Client: This site on an Rrf2 family transcriptional regulator from an unclassified Veillonella mixes acidic side chains with aromatic and aliphatic ones, mostly on helices. How does a nanobody cover the oily groups while accommodating charges that prefer water?

The target is: MKMSIGVEYALHCLLPMIDLQDKSPATVKNLALYQGISESYLAKIFTKLTKAKLVQAEPGVKGGYRLAQSPADISFLDIFEAVEGKDSFFRCKAVRHASILLQEEETVPPPYKTPCAVRKIMSGSEEAFKGYLQQYTLAWLHHYTYTEVLSEQDRLDTIEWFKSQSNGN

The starting nanobody is: EVQLVESGGGLVQAGESLRLSCAASGSILNAIKNGWYRQPPGKQREGVAAILGSGNTRYAESVKGRFAISKANAKNTVYLQMNSLRPEDTAVYYCKVVEFLSAYWGQGTQVTVSS

Here is the predicted structure of the unmutated complex.
Amino acid sequence: MKMSIGVEYALHCLLPMIDLQDKSPATVKNLALYQGISESYLAKIFTKLTKAKLVQAEPGVKGGYRLAQSPADISFLDIFEAVEGKDSFFRCKAVRHASILLQEEETVPPPYKTPCAVRKIMSGSEEAFKGYLQQYTLAWLHHYTYTEVLSEQDRLDTIEWFKSQSNGN
Amino acid sequence: EVQLVESGGGLVQAGESLRLSCAASGSILNAIKNGWYRQPPGKQREGVAAILGSGNTRYAESVKGRFAISKANAKNTVYLQMNSLRPEDTAVYYCKVVEFLSAYWGQGTQVTVSS
Repeated sequence: MKMSIGVEYALHCLLPMIDLQDKSPATVKNLALYQGISESYLAKIFTKLTKAKLVQAEPGVKGGYRLAQSPADISFLDIFEAVEGKDSFFRCKAVRHASILLQEEETVPPPYKTPCAVRKIMSGSEEAFKGYLQQYTLAWLHHYTYTEVLSEQDRLDTIEWFKSQSNGN
Repeated sequence: EVQLVESGGGLVQAGESLRLSCAASGSILNAIKNGWYRQPPGKQREGVAAILGSGNTRYAESVKGRFAISKANAKNTVYLQMNSLRPEDTAVYYCKVVEFLSAYWGQGTQVTVSS
């Protein structure tokens, strides 16, 4: 399993949107400029975020979006699953593939049970990963960022940056 | 990851000028903010000047009218022109770049202004 860079880009884009909700919707163009990435790539991420109902298009604003839920209700897991999908990390049915099993045309008994220890550990690893991401929300990220990493002035300067892109185009 | 290297510090007489440079190892084109901070002897680090991604500038009251911040995006360099220097401008000067959700700092350059 690989986590694509798209999850990081989504998190980085959704964070400033918290501060922009009241004044002007964030646009994919400006968010892509903010991160220094392709606008078309980010648009694909926002299509997935919209499908998962984490963001919504702003009527009357080309390429504009706002958060569709409270930042406290959007977990890192929600964002991960929106971008990467909800499929299991470990394909249990693929592990149980009958090619090495006793499936024959006329005499093969029903499939045996999967080895409990292997499945238990791999499923437990997936649960631990998802459980970790579930603990953190966009609200947590916003608070942590502006108390531990950046300053309040840095937050205000970020808001001004987005406003200046809207005015000057 | 961006590395920042300040230069242009030194010892000068009151009333003279210095120009500090901050060379970045990567693009600063889309930085939210480029800033200069200073730490006077025995005091906490304080903001001196900032140039925002919008082009707007901000200065501490103690340096307004004497210092000017600018940047050359093509050179990935931020400048601080310091005119009419005073002994109270003596400090280690640091540059800072805010990019995305990260802040990057240089190691600092000493400016000493004698009377």

Consultant: The structures and outcomes here all come from prediction rather than measurement, so real binding may differ. With each chain numbered sequentially, the binder's Lys33, Arg58 and Lys96 start in salt bridges with the target's Asp154, Asp157 or both. Binder Ile32 in CDR1 and Leu52 in CDR2 lie against that same helix, while Phe100 and Leu101 in CDR3 reach target Tyr34 and Leu15, respectively. Each variant is compared with the incumbent, the best design so far.

Client: What does L52V do?

Consultant: It is predicted to be neutral, so Leu52 stays. Valine is one carbon shorter, yet rests against the target's Asp157 and Glu160 as leucine does. A smaller branched side chain apparently suffices.

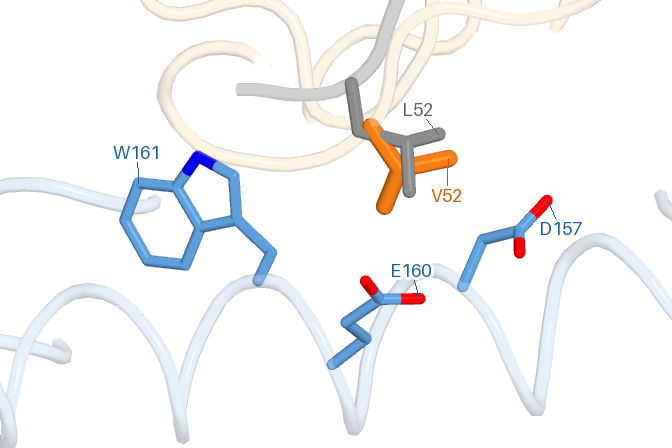
L52V near target Asp157, Glu160 and Trp161, with the old side chain gray, the new one orange and target residues blue. The close-ups each come from a single predicted structure, whose polar contacts are dashed; the text goes by what most predictions agree on, which may be fewer bonds.

Client: And F100L, in CDR3?

Consultant: Computed binding holds level, and Phe100 stays. Leucine keeps the packing and backbone hydrogen bond with target Tyr34, while trading Gln35 for His12 and Pro16. Binder Val98 and Leu101 also pick up target Asp154 and Thr145, respectively, but the added contacts bring no net advantage.

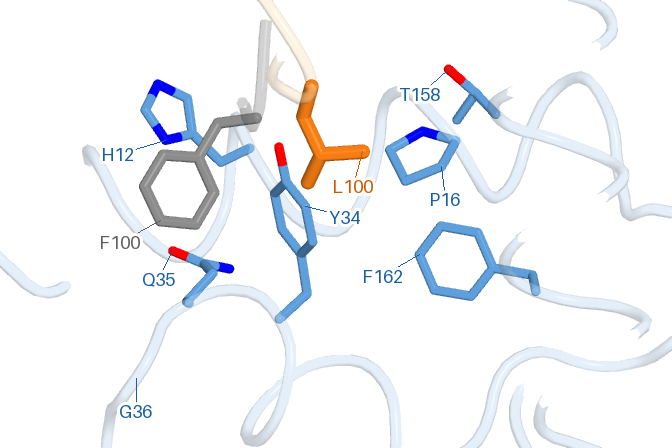
F100L with target His12, Pro16, Tyr34 and Gln35.

Client: What about L52G+S102A?

Consultant: Predicted binding is far weaker, and the pair is dropped. Beforehand, binder Leu52 lies against target Asp157 and Glu160, whereas Ser102 in CDR3 only grazes target Leu150. The variant cannot be placed reliably. Losing the leucine's packing is a plausible cause, though the mutations are not separated.

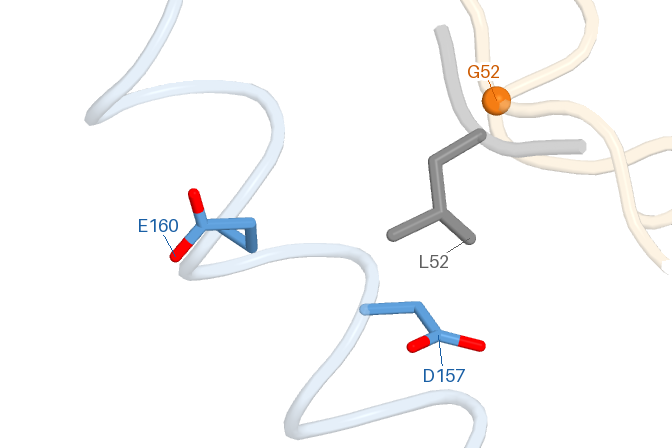
L52G beside target Asp157 and Glu160.

Client: How does L101M fare?

Consultant: The modelled interaction is essentially unchanged, and the incumbent stands. Leucine touches the target's His12 and Leu15, while methionine keeps only Leu15. Either hydrophobic side chain seems acceptable here.

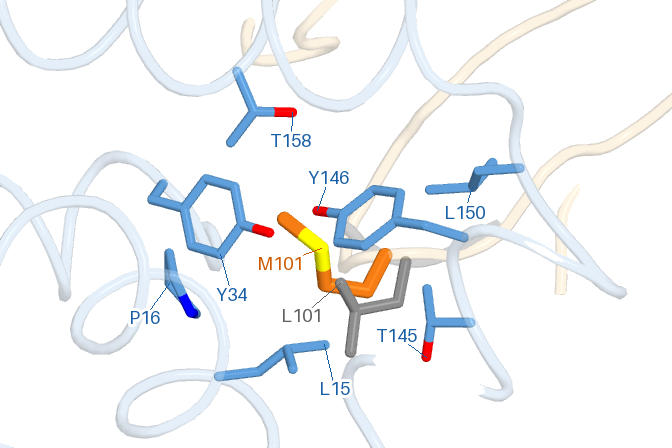
L101M among target Leu15, Tyr34, Thr145 and Tyr146.

Client: And E99M+L101M?

Consultant: This variant outperforms in silico and becomes the incumbent. Binder Met101 reaches target Tyr34 as well as His12 and Leu15, while binder Phe100 gives up its packing and hydrogen bond with Tyr34. Position 99 has no lasting contact before or after. Since L101M alone is neutral, E99M seems to contribute, by itself or in combination, perhaps by removing a negative charge near an acidic site or by reshaping CDR3.

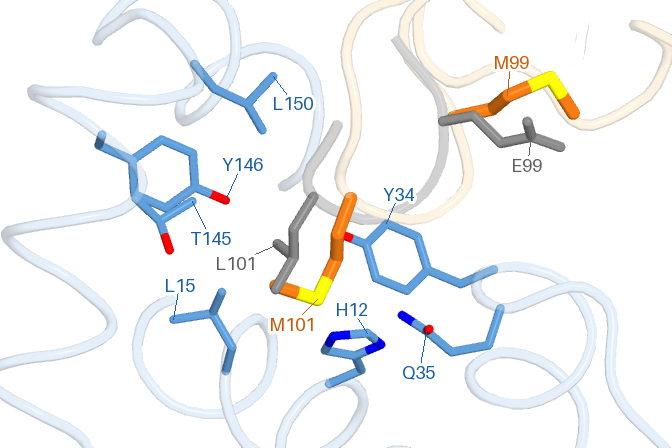
E99M+L101M with target His12, Leu15, Tyr34 and Gln35.

Client: With both methionines carried forward, what comes of L52A+S102G?

Consultant: Computed binding goes down sharply, so neither mutation is kept. In the incumbent, Leu52 leans on target Asp157 and Ser102 brushes target Leu150; the variant has no dependable bound arrangement. Alanine may be too short to replace leucine, and glycine may loosen CDR3, but their shares are unknown.

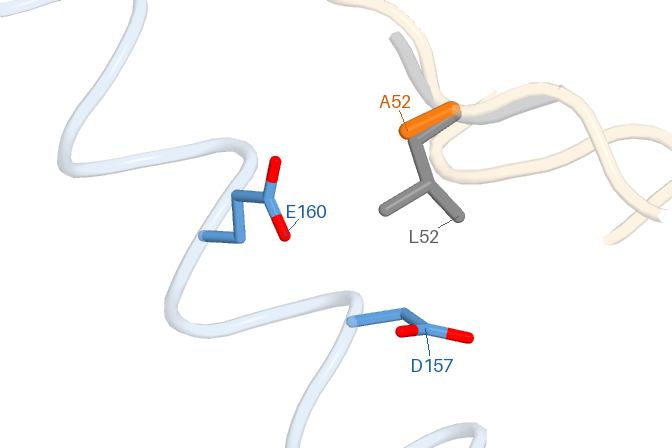
L52A near target Asp157 and Glu160, with the variant laid onto the incumbent's pose.

Client: What happens with K33A+K96D?

Consultant: It is predicted to be strongly deleterious and is discarded. Binder Lys33 pairs with target Asp154 and Asp157, and binder Lys96 with Asp154. With both replaced, no convincing complex emerges. Aspartate at 96 would put like charges together, a likely penalty, though this variant cannot apportion the loss.

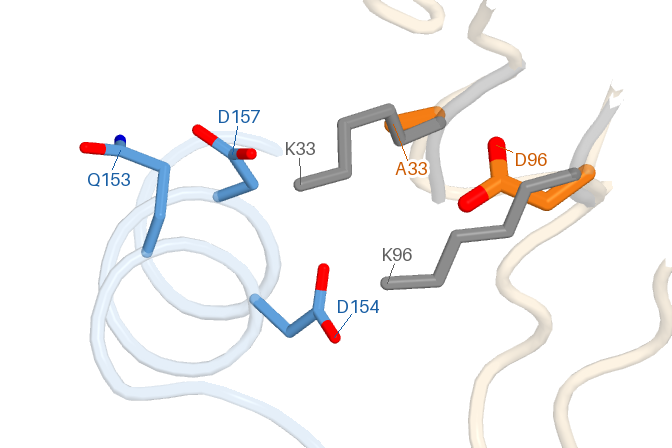
K33A+K96D overlaid on the incumbent's pose, by target Gln153, Asp154 and Asp157.

Client: And L52D+R58K, both in CDR2?

Consultant: The modelled interaction gets much weaker, and the incumbent stays. The variant's placement is too uncertain to describe contacts. Aspartate at 52 could repel target Asp157, where leucine packs. Lysine keeps the charge of binder Arg58, but may not reproduce its salt bridge to Asp157 or its contact with target Gln153. Either mutation could be responsible.

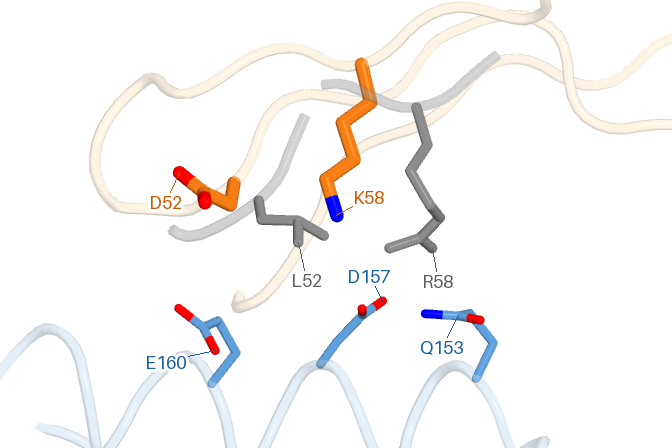
L52D+R58K with target Gln153, Asp157 and Glu160.

Client: What about A31V+K33Y, in CDR1?

Consultant: Predicted binding is about the same, so the pair is not adopted. Either residue at 31 only skims target Trp161. Tyrosine at 33 loses both salt bridges and hardly reaches target Asp157, while binder Asn30 gains packing on target Leu33 and a hydrogen bond to its backbone. That gain may compensate, or the bridges may be worth little.

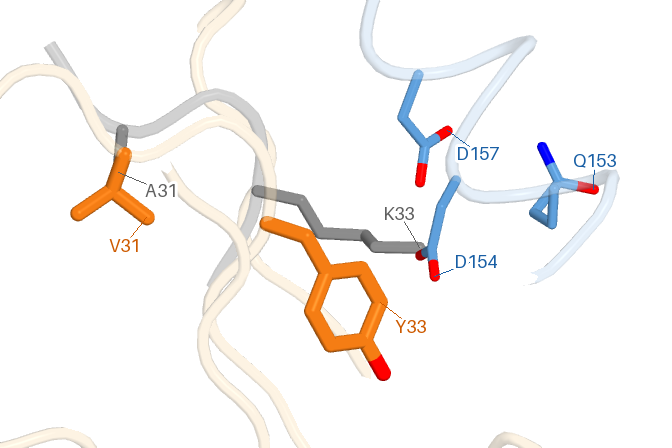
A31V+K33Y with target Gln153, Asp154 and Asp157.

Client: How does I32V compare?

Consultant: It performs on a par in silico, and Ile32 remains. Valine touches the same target residues: Tyr34, Asp157, Thr158 and Trp161. Binder Asn30 gains a hydrogen bond to the target's Leu33 backbone, and binder Phe100 regains Tyr34, without net benefit. This spot seems to accept either compact, branched side chain.

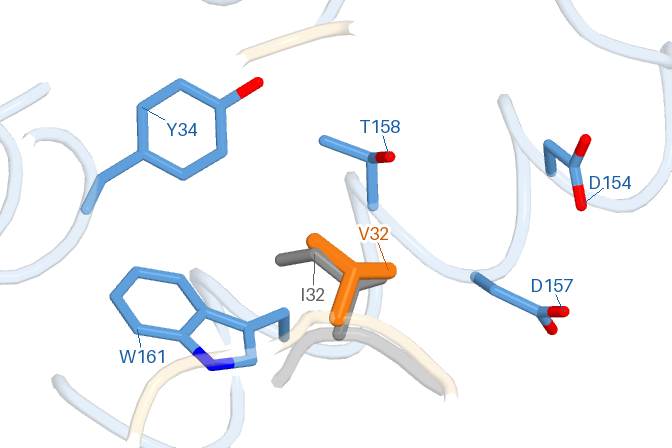
I32V against target Tyr34, Asp157, Thr158 and Trp161.

Client: And I32F+F100Q?

Consultant: Computed binding goes down steeply, and both are rejected. Phenylalanine at 32 keeps isoleucine's partners, while glutamine at 100 replaces packing on target Gln35 with a hydrogen bond to its backbone. Binder Lys33 and Arg58 stop packing against target Asp157 and Gln153, respectively. The bulkier residue at 32 may shift the interface, or the ring at 100 may be missed.

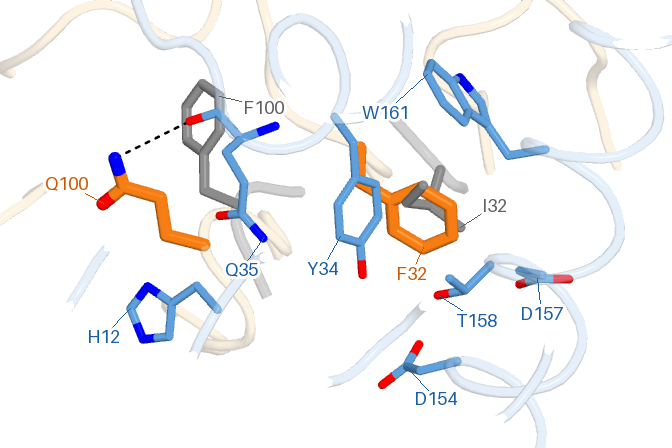
I32F+F100Q with target Tyr34, Gln35, Asp157 and Trp161.

Client: What does N56E do in CDR2?

Consultant: It is predicted to be deleterious, so Asn56 stays. Its amide hydrogen-bonds to target Glu160, whereas glutamate cannot donate that bond, finds no stable partner and is probably repelled. Binder Arg58 also loses target Gln153. New contacts from binder Asn30 to target Leu33 and binder Phe100 to target His12 do not make up the difference.

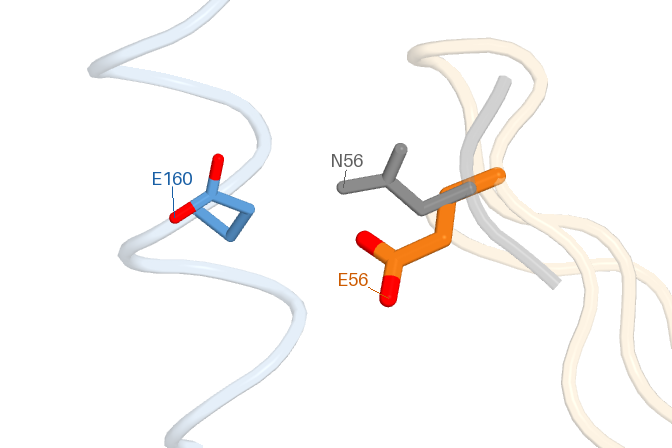
N56E beside target Glu160.

Client: And L52M?

Consultant: That variant underperforms in silico and is set aside. Methionine still meets target Asp157, but binder Ile32 loses its contact there, and binder Arg58 loses target Gln153. A longer, unbranched chain may seat its neighbors less well than leucine does.

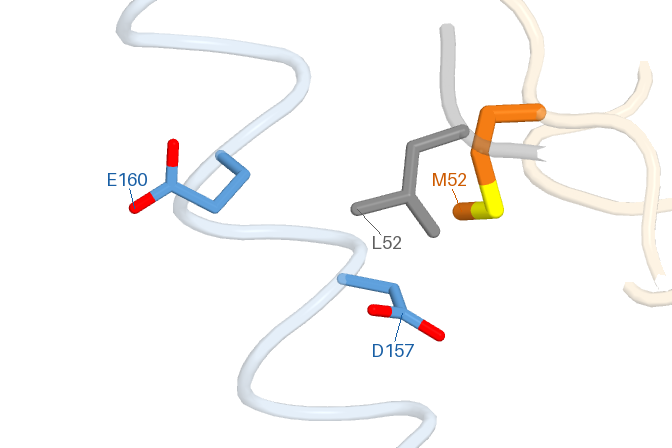
L52M next to target Asp157 and Glu160.

Client: What comes of K33G+R58Y?

Consultant: Predicted binding is weaker, leaving the incumbent in place. Both positions lose their salt bridges: glycine makes no persistent contact, and tyrosine merely brushes target Glu160 instead of engaging Gln153 and Asp157. Leaving Asp157 without a positive partner may be costly, as may glycine's flexibility.

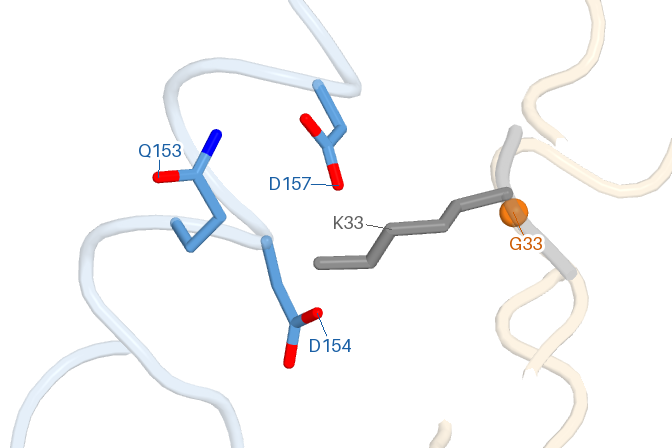
K33G near target Gln153, Asp154 and Asp157.

Client: What about K33S?

Consultant: The modelled interaction gets stronger, and this becomes the incumbent. Serine makes only glancing contact with target Asp154 and Asp157, where lysine forms salt bridges, so the contacts do not explain the gain. Perhaps, with binder Lys96 and Arg58 already serving those acids, confining another long, charged chain costs more than it returns. The result also points suspicion toward K96D and R58Y in the earlier pairs, without proving either harmful.

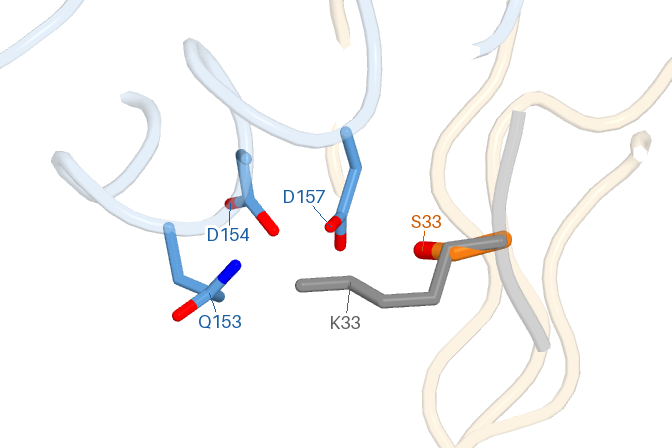
K33S facing target Gln153, Asp154 and Asp157.

Client: And I32V, now with Ser33 present?

Consultant: It is again predicted to be neutral, and Ile32 is retained. Valine preserves the contacts with target Tyr34, Asp157, Thr158 and Trp161, suggesting that isoleucine's extra carbon adds little in either background.

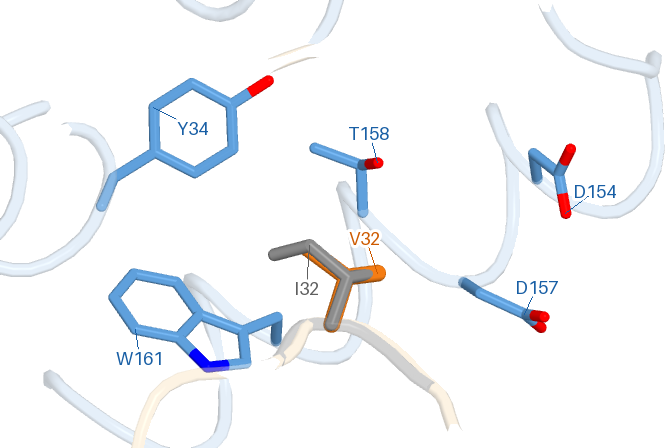
I32V amid target Tyr34, Asp157, Thr158 and Trp161.

Client: Which design is best overall?

Consultant: The one carrying K33S+E99M+L101M. Its predicted binding is far stronger than the starting nanobody's, with moderate confidence in the modelled interface.

Its sequence is: EVQLVESGGGLVQAGESLRLSCAASGSILNAISNGWYRQPPGKQREGVAAILGSGNTRYAESVKGRFAISKANAKNTVYLQMNSLRPEDTAVYYCKVVMFMSAYWGQGTQVTVSS

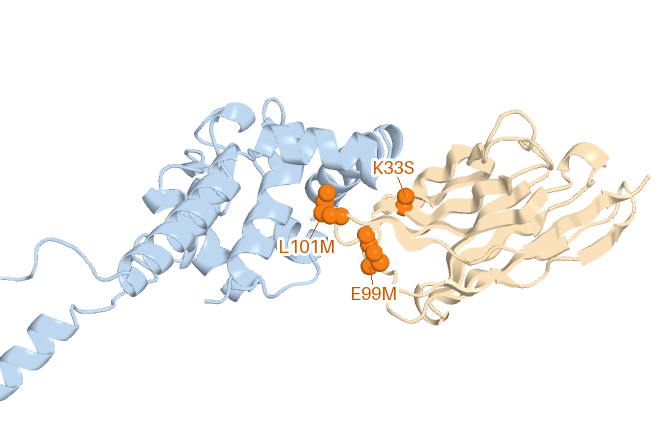
The final complex, with the target pale blue, the binder pale orange and the K33S+E99M+L101M side chains as orange spheres.

Client: So what does this target want from a binder?

Consultant: The predictions favor fitted hydrophobic side chains alongside selected partners for the acids. On the binder, that means isoleucine or valine at 32 against target Tyr34 and Trp161, and leucine or valine at 52 against target Asp157. In CDR3, phenylalanine or leucine serves at 100, and Met101, accompanied by Met99, covers target His12, Leu15 and Tyr34. Binder Arg58 pairs with target Asp157 and binder Lys96 with target Asp154, while binder Ser54 and Asn56 hydrogen-bond to target Glu160. At binder position 33, small, polar serine is preferred to lysine despite the lost salt bridges.

They disfavor glutamate at 56 and methionine at 52. On evidence from paired mutations only, they also caution against acids at 52 or 96, glycine or alanine at 52, replacing Arg58, and combining a bulky ring at 32 with glutamine at 100.